# Varying a minibinder against an AraC/XylS-type protein

The target was an HTH araC/xylS-type domain-containing protein from Actinomycetota.

Target sequence: MRPTTNERREDLLREALEIMHAEHGTPLELDDIARRIATSRRHLQRVFRELHGEPFRTALTHIRLDRAAELLAEPSPVKIREVARRVGYQEPAQFAKAFRRRHGLVPSEYRERATASVSA

Starting minibinder: NPFEGMSPAGRRRYRRRARSYFKYYAYLIISRMRSRVSRLARNGADPELVIELYALINELAREVRRQ

The two are predicted to dock like this:
Amino acid sequence: MRPTTNERREDLLREALEIMHAEHGTPLELDDIARRIATSRRHLQRVFRELHGEPFRTALTHIRLDRAAELLAEPSPVKIREVARRVGYQEPAQFAKAFRRRHGLVPSEYRERATASVSA
Amino acid sequence: NPFEGMSPAGRRRYRRRARSYFKYYAYLIISRMRSRVSRLARNGADPELVIELYALINELAREVRRQ
């Protein structure tokens, strides 16, 4: 029995987000994702707008910055610049601005507080 | 019984899909929790509370990633 239209749309969004979580560190484009999951760009845009509630670009930004928060909380000597590169930002200054907008703290302050709590 | 009459390959596909759905919903919830904590931080919440909330969220995110 084939899935309903809503089940198909949920599957597309799930598959798209799975790719994004796995590959957020690359120059990932909506067109490439649509092709890989066998749908059109227009249909996938509609799925993000209607089911996810935010555009693809915004969703990718959130995934990148949330992963950055995870990396910064690890007791690791990885430089802020390298964290930015790993989550797909070319420019450290743009990363820091976006990170602060998303998480309320600049990356260095976030790391300092997150790793200080490990001793507690 | 969702496994009744299902081949080994069918069972693997079912489990992979179930795990993918779990991660999908878990990441959506985690993302919303981070947004809420960020709002608390910007609105002047106690820094100690903010850090504890981020630590909990990060622990959940690491667990979800392992699945």

All structures and changes in binding described here were predicted by computation, and none was measured.

## Variant 1: A55->L

A55, on the binder's second helix, had no steady contact with the target. Replacing it with leucine was predicted to strengthen binding, and this variant became the incumbent, the best design so far. L55 rested against target A114 and V118, while binder I51 gained contact with target Y110. The longer side chain probably reached a nonpolar patch that alanine could not.

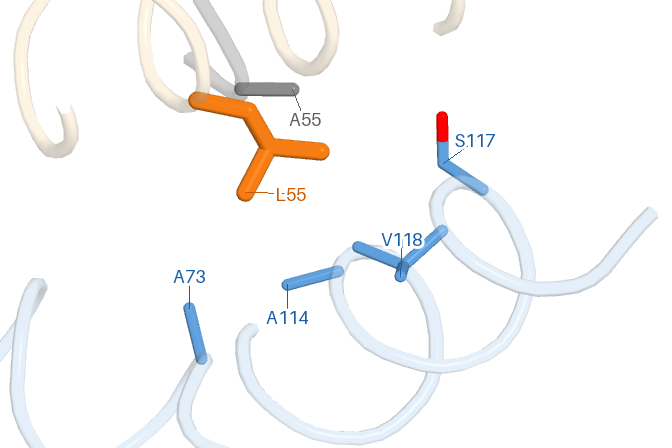
A55->L near target A73, A114, S117 and V118, with the old side chain gray, the new one orange and target residues blue. Here and below, any dashes link polar atoms that lie close in one sampled model; some don't hold up in repeat predictions, and the text doesn't count them.

## Variant 2: A61->F

Farther along the second helix, A61 only grazed target E70. With phenylalanine there, computed binding went down sharply, and the incumbent stayed. The variant could not be placed reliably on the target. A bulky ring may have been hard to accommodate beside the glutamate.

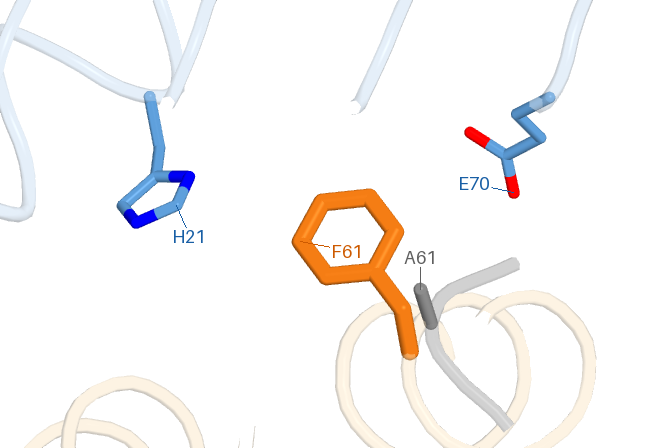
A61->F with target H21 and E70.

## Variant 3: R17->F and L55->A

R17, on the first helix, formed a salt bridge with target D11 while lying near the like-charged target R14. Binder L55 touched target A114 and V118. Predicted binding was weaker for the pair, which was dropped. F17 leaned on target R14 but could not pair with D11, and A55 lost the nonpolar patch. Undoing the leucine probably contributed, leaving the effect of F17 uncertain.

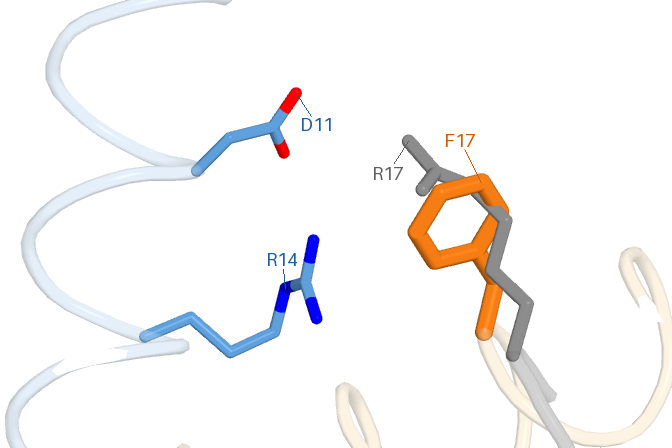
R17->F with target D11 and R14.

## Variant 4: A61->V

Valine replaced the alanine that lightly brushed target E70. The predicted effect was strongly negative, and A61 was retained. No dependable complex emerged, so there were no contacts to explain it. This incumbent may have had little room for a larger side chain here.

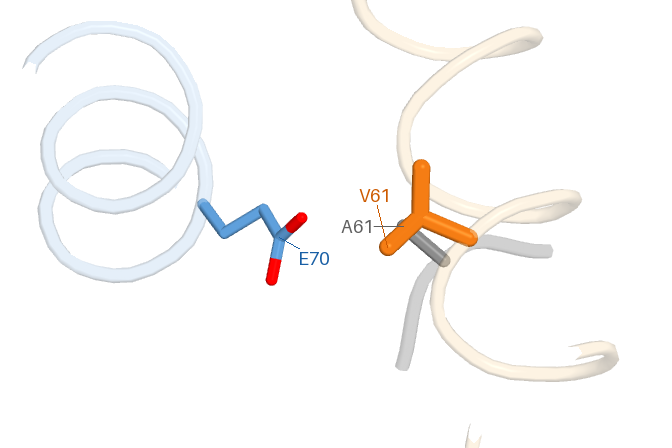
A61->V beside target E70.

## Variant 5: S20->R and Y24->P

On the first helix, S20 hydrogen-bonded to target R14 and E18, and Y24 lay across target L13, R14 and L17. The variant was predicted to bind far worse and was discarded. Its position on the target was uncertain. Proline tends to disrupt helices, and arginine would bring bulk and positive charge near target R14, so either could have been responsible.

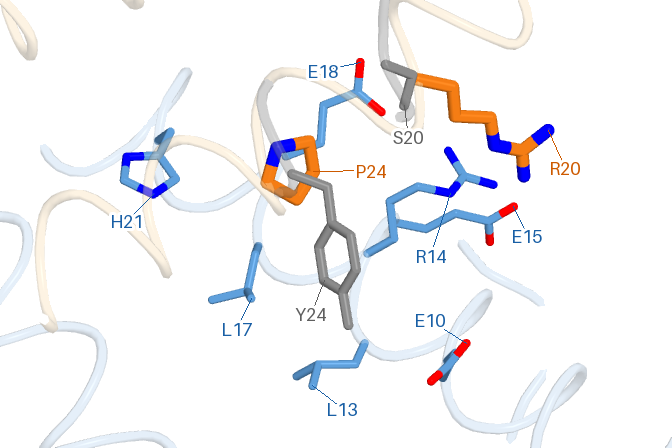
S20->R and Y24->P overlaid on the incumbent's pose, with target residues including L13, R14, L17 and E18.

## Variant 6: R34->E

R34, on the first helix, lay against target D66 and formed salt bridges with D66 and E70. Reversing its charge was predicted to weaken binding greatly, and the incumbent stood. No trustworthy binding arrangement was found. Glutamate would face acidic neighbours, making repulsion a likely cause.

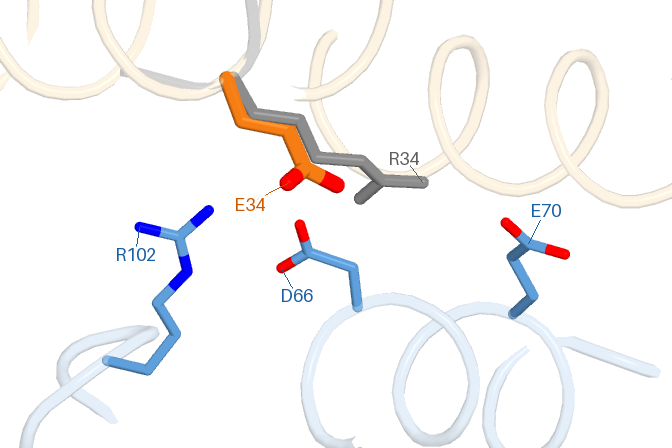
R34->E overlaid on the incumbent's pose, with target D66, E70 and R102.

## Variant 7: R39->E

R39, also on the first helix, made no lasting contact with the target. Computed binding went up with glutamate, and the replacement joined L55 in the incumbent. E39 made no lasting contact either, so contacts did not explain the gain. Reducing the binder's considerable positive charge might have helped it approach an arginine-rich surface.

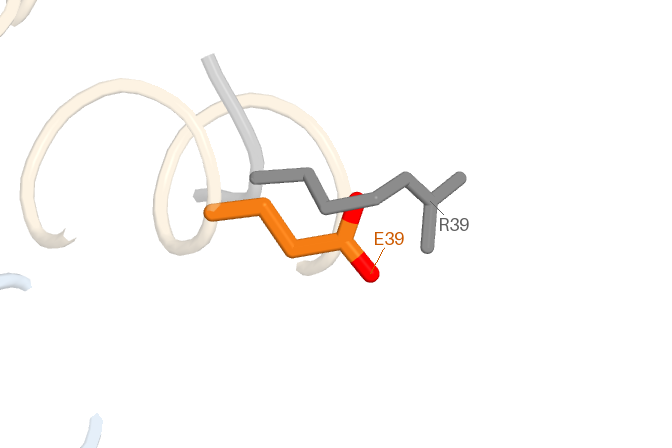
R39->E, with no target residue close enough to be drawn.

## Variant 8: Y21->T and Y27->F

Both tyrosines sat on the first helix. Y21 touched target E10 and R14 and hydrogen-bonded to D11, while binder Y27 met target H21. Predicted binding was much weaker, and neither replacement was kept. The complex could not be modelled with confidence. Threonine sacrificed a ring and its reach, whereas phenylalanine removed only a hydroxyl, but this variant could not separate their effects.

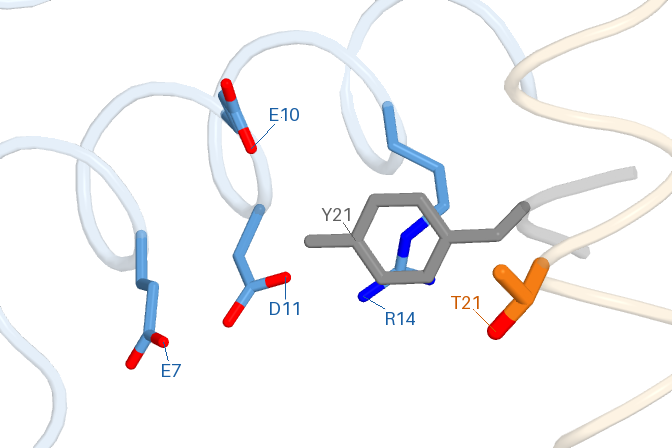
Y21->T with target E7, E10, D11 and R14.

## Variant 9: L55->Y

In the incumbent, L55 rested on target A114. Tyrosine there was predicted to bind far worse, so leucine remained. Y55 reached target A114 and V118, but the first helix suffered: binder R34 lost its salt bridge to target E70 and neared the like-charged R102, and binder S35 lost its hydrogen bond to target R102. The larger ring may have shifted the whole binder.

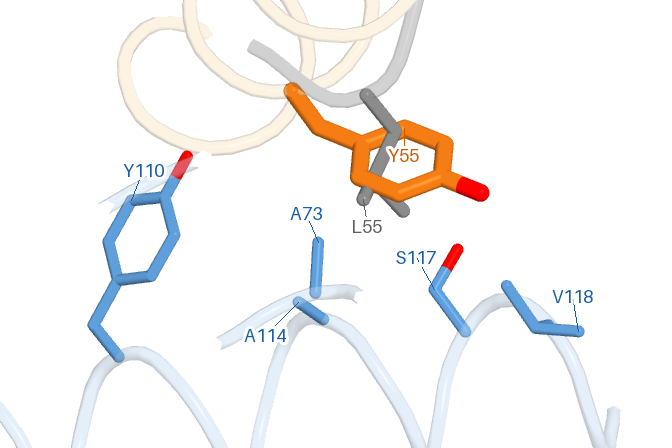
L55->Y with target A73, Y110, A114, S117 and V118.

## Variant 10: Y24->R and R34->S

Binder Y24 covered target E10, L13, R14 and L17, and binder R34 paired with target D66 and E70. Together the replacements had a large negative predicted effect and were rejected. No reliable pose was obtained. Arginine probably suited the leucines and R14 poorly, and serine may have been too short to reach D66, though neither was tried alone.

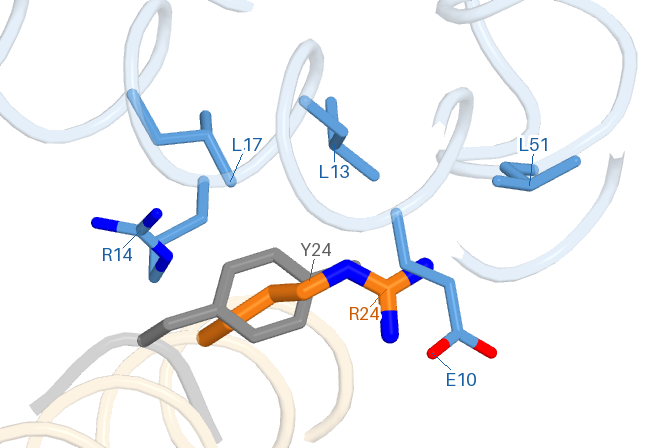
Y24->R with target E10, L13, R14, L17 and L51.

## Variant 11: Y21->T

This time threonine alone replaced the tyrosine that contacted target E10, D11 and R14. Computed binding fell steeply, and Y21 stayed. Again the binder had no well-defined placement. This replacement was therefore enough to account for variant 8, probably because threonine could neither cover target R14 nor reach D11.

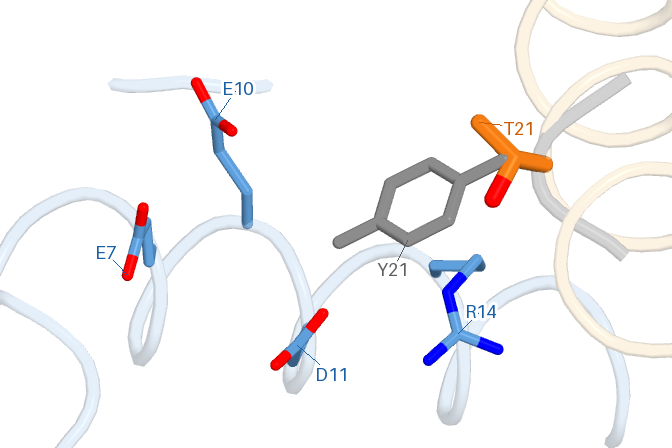
Y21->T among target E7, E10, D11 and R14.

## Variant 12: S20->G and Y27->F

Binder S20 sat against target R14 and hydrogen-bonded to it and to E18, while binder Y27 touched target H21. The pair was predicted to weaken binding severely, leaving the incumbent unchanged. The modelled complex was too uncertain to interpret. Glycine would remove serine's hydroxyl and could loosen the helix, but a cost from F27 could not be excluded.

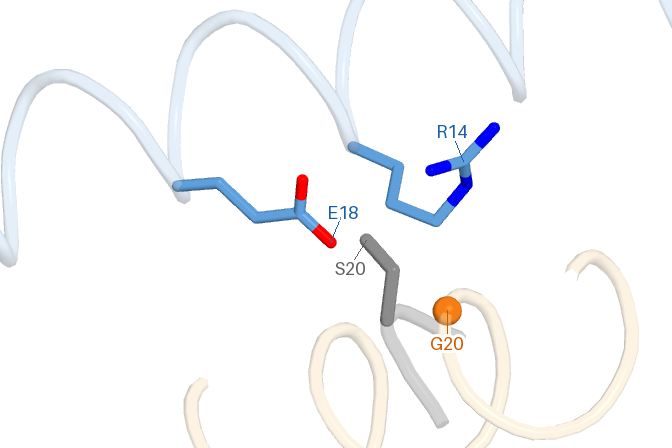
S20->G with target R14 and E18.

## Variant 13: R17->K and R34->Y

Binder R17 was salt-bridged to target D11, and binder R34 to target D66 and E70. Predicted binding was much stronger, and both replacements entered the incumbent. K17 kept the bridge to D11, still near target R14. Y34 gave up arginine's bridges and settled against target D66 and H103, while binder S31 gained hydrogen bonding to target R102. The ring's fit was a plausible source of the gain, although the replacements were not separated.

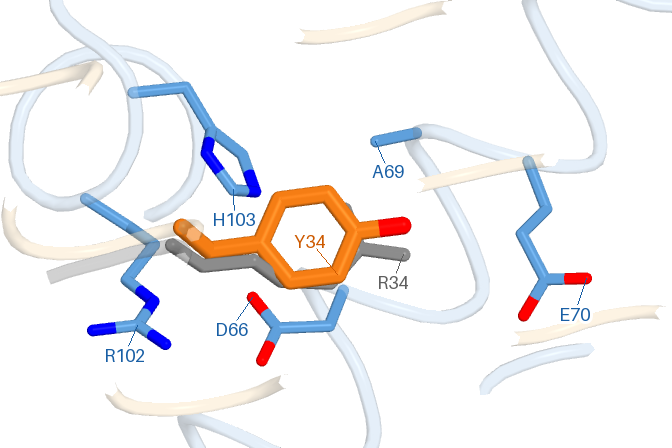
R34->Y with target D66, A69, E70, R102 and H103.

## Variant 14: Y34->H and Y54->F

Binder Y34 contacted target D66 and H103. Y54, on the second helix, touched target H103 and Y110 and hydrogen-bonded to H103, including its backbone. This variant was predicted to bind worse and was set aside. H34 touched target R102 in place of H103, F54 kept the ring contacts without the hydrogen bonds, and binder S31 lost its bonds to target R102. The smaller ring at 34, or a ring at 54 with no polar tip, may have fitted less well.

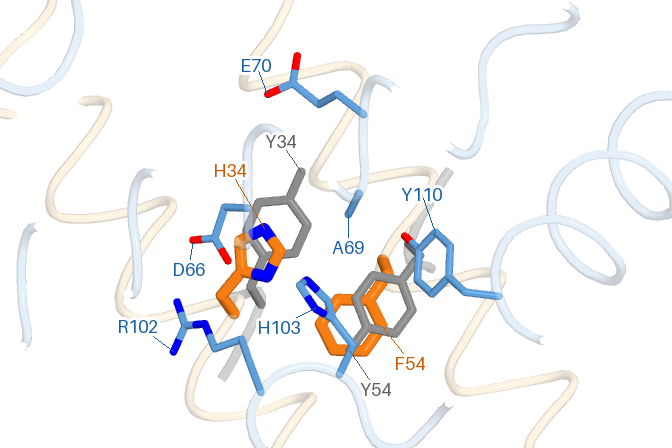
Y34->H and Y54->F with target D66, A69, E70, R102, H103 and Y110.

## Variant 15: S38->G and Y54->N

S38, on the first helix, hydrogen-bonded to the backbone of target R102 and touched H103. Binder Y54 engaged target H103 and Y110. The predicted effect was positive, and this became the incumbent. G38 made only slight contact, while N54 touched and hydrogen-bonded to target Y110. Binder A41, P47 and I51 gained contact with target G104, R113 and L105 respectively, though binder L55 left target V118. Smaller residues may have let this end of the binder sit closer, but neither could be credited alone.

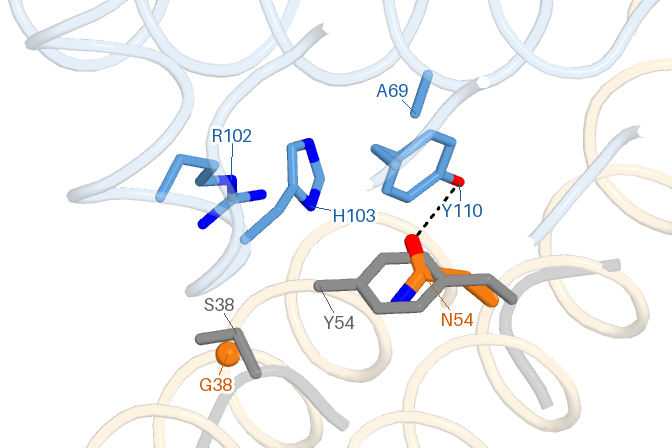
S38->G and Y54->N with target A69, R102, H103 and Y110.

## Variant 16: Y24->F and E48->Q

Binder Y24 lay over target E10, L13, R14 and L17, hydrogen-bonding to E10. E48, on the second helix, formed a salt bridge with target R113. Predicted binding was essentially unchanged, so the incumbent stayed. F24 preserved the ring contacts without the hydrogen bond, and Q48 traded the bridge for a hydrogen bond to target S117. The lost interactions were perhaps dispensable, or offset by new ones.

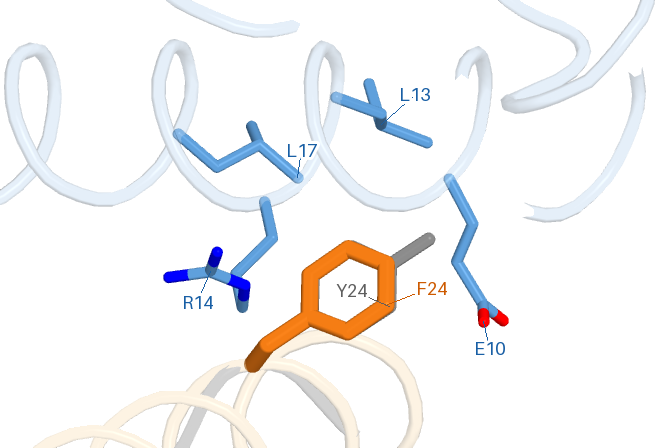
Y24->F with target E10, L13, R14 and L17.

## Variant 17: A61->V

A61 still made only glancing contact with target E70. Valine now left computed binding about level and was not adopted. V61 lay against E70, but binder N58 lost a hydrogen bond to the backbone of target A69, and binder R65 stopped resting on target R67. The contrast with variant 4 suggested that tolerance for valine depended on the rest of the design.

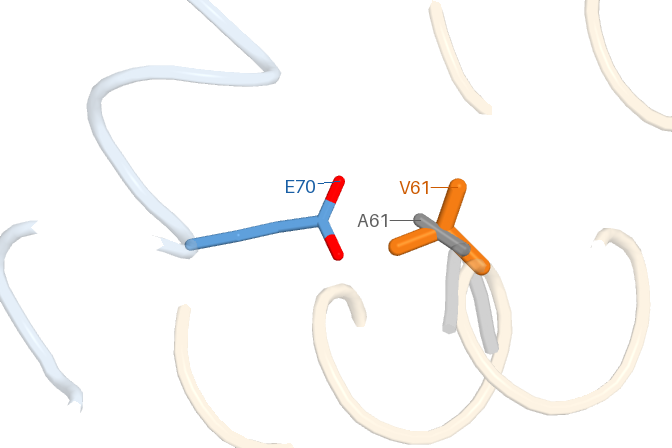
A61->V next to target E70.

## The resulting design

The best design was variant 15, carrying R17->K, R34->Y, S38->G, R39->E, Y54->N and A55->L. It was predicted to bind far better than the start, with a confidently modelled interface.

Final sequence: NPFEGMSPAGRRRYRRKARSYFKYYAYLIISRMYSRVGELARNGADPELVIELNLLINELAREVRRQ

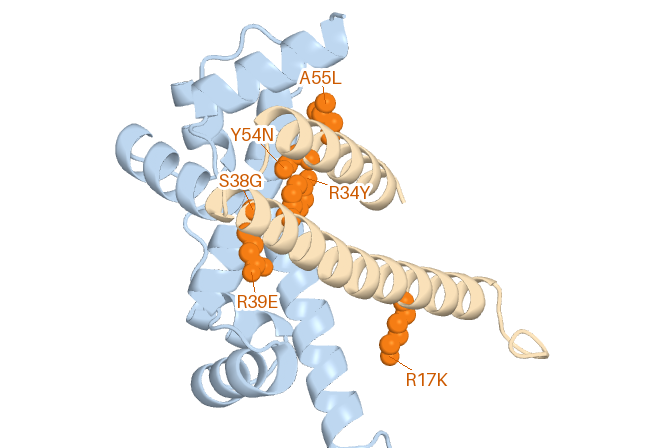
The final complex, with the target pale blue, the binder pale orange and side chains that differ from the start as orange spheres.

## What the predictions favor

Against the target's E10 to E18 stretch, the predictions favored tyrosine at binder 21 and an aromatic ring at 24, where the hydroxyl appeared less important. Serine at 20 supplied hydrogen bonds, although it was never replaced alone.

Around target D66, R102 and H103, they favored tyrosine at binder 34, introduced together with lysine at 17, while binder S31 and S35 hydrogen-bonded to target R102. Glycine at 38 and a small polar asparagine at 54 were favored as a pair.

On the second helix, I51 provided nonpolar contact with target L105, Y110 and A114, and N58 hydrogen-bonded to target A69 and Y110. Leucine was preferred at binder 55, though it had no steady contact in the final model. Alanine sufficed at 61, and glutamate was preferred to arginine at 39, away from the interface.

The predictions argued against threonine at binder 21, negative charge at 34, and large rings at 55 or 61. Proline or arginine at 24, and arginine or glycine at 20, also looked risky, though each was seen only alongside another replacement.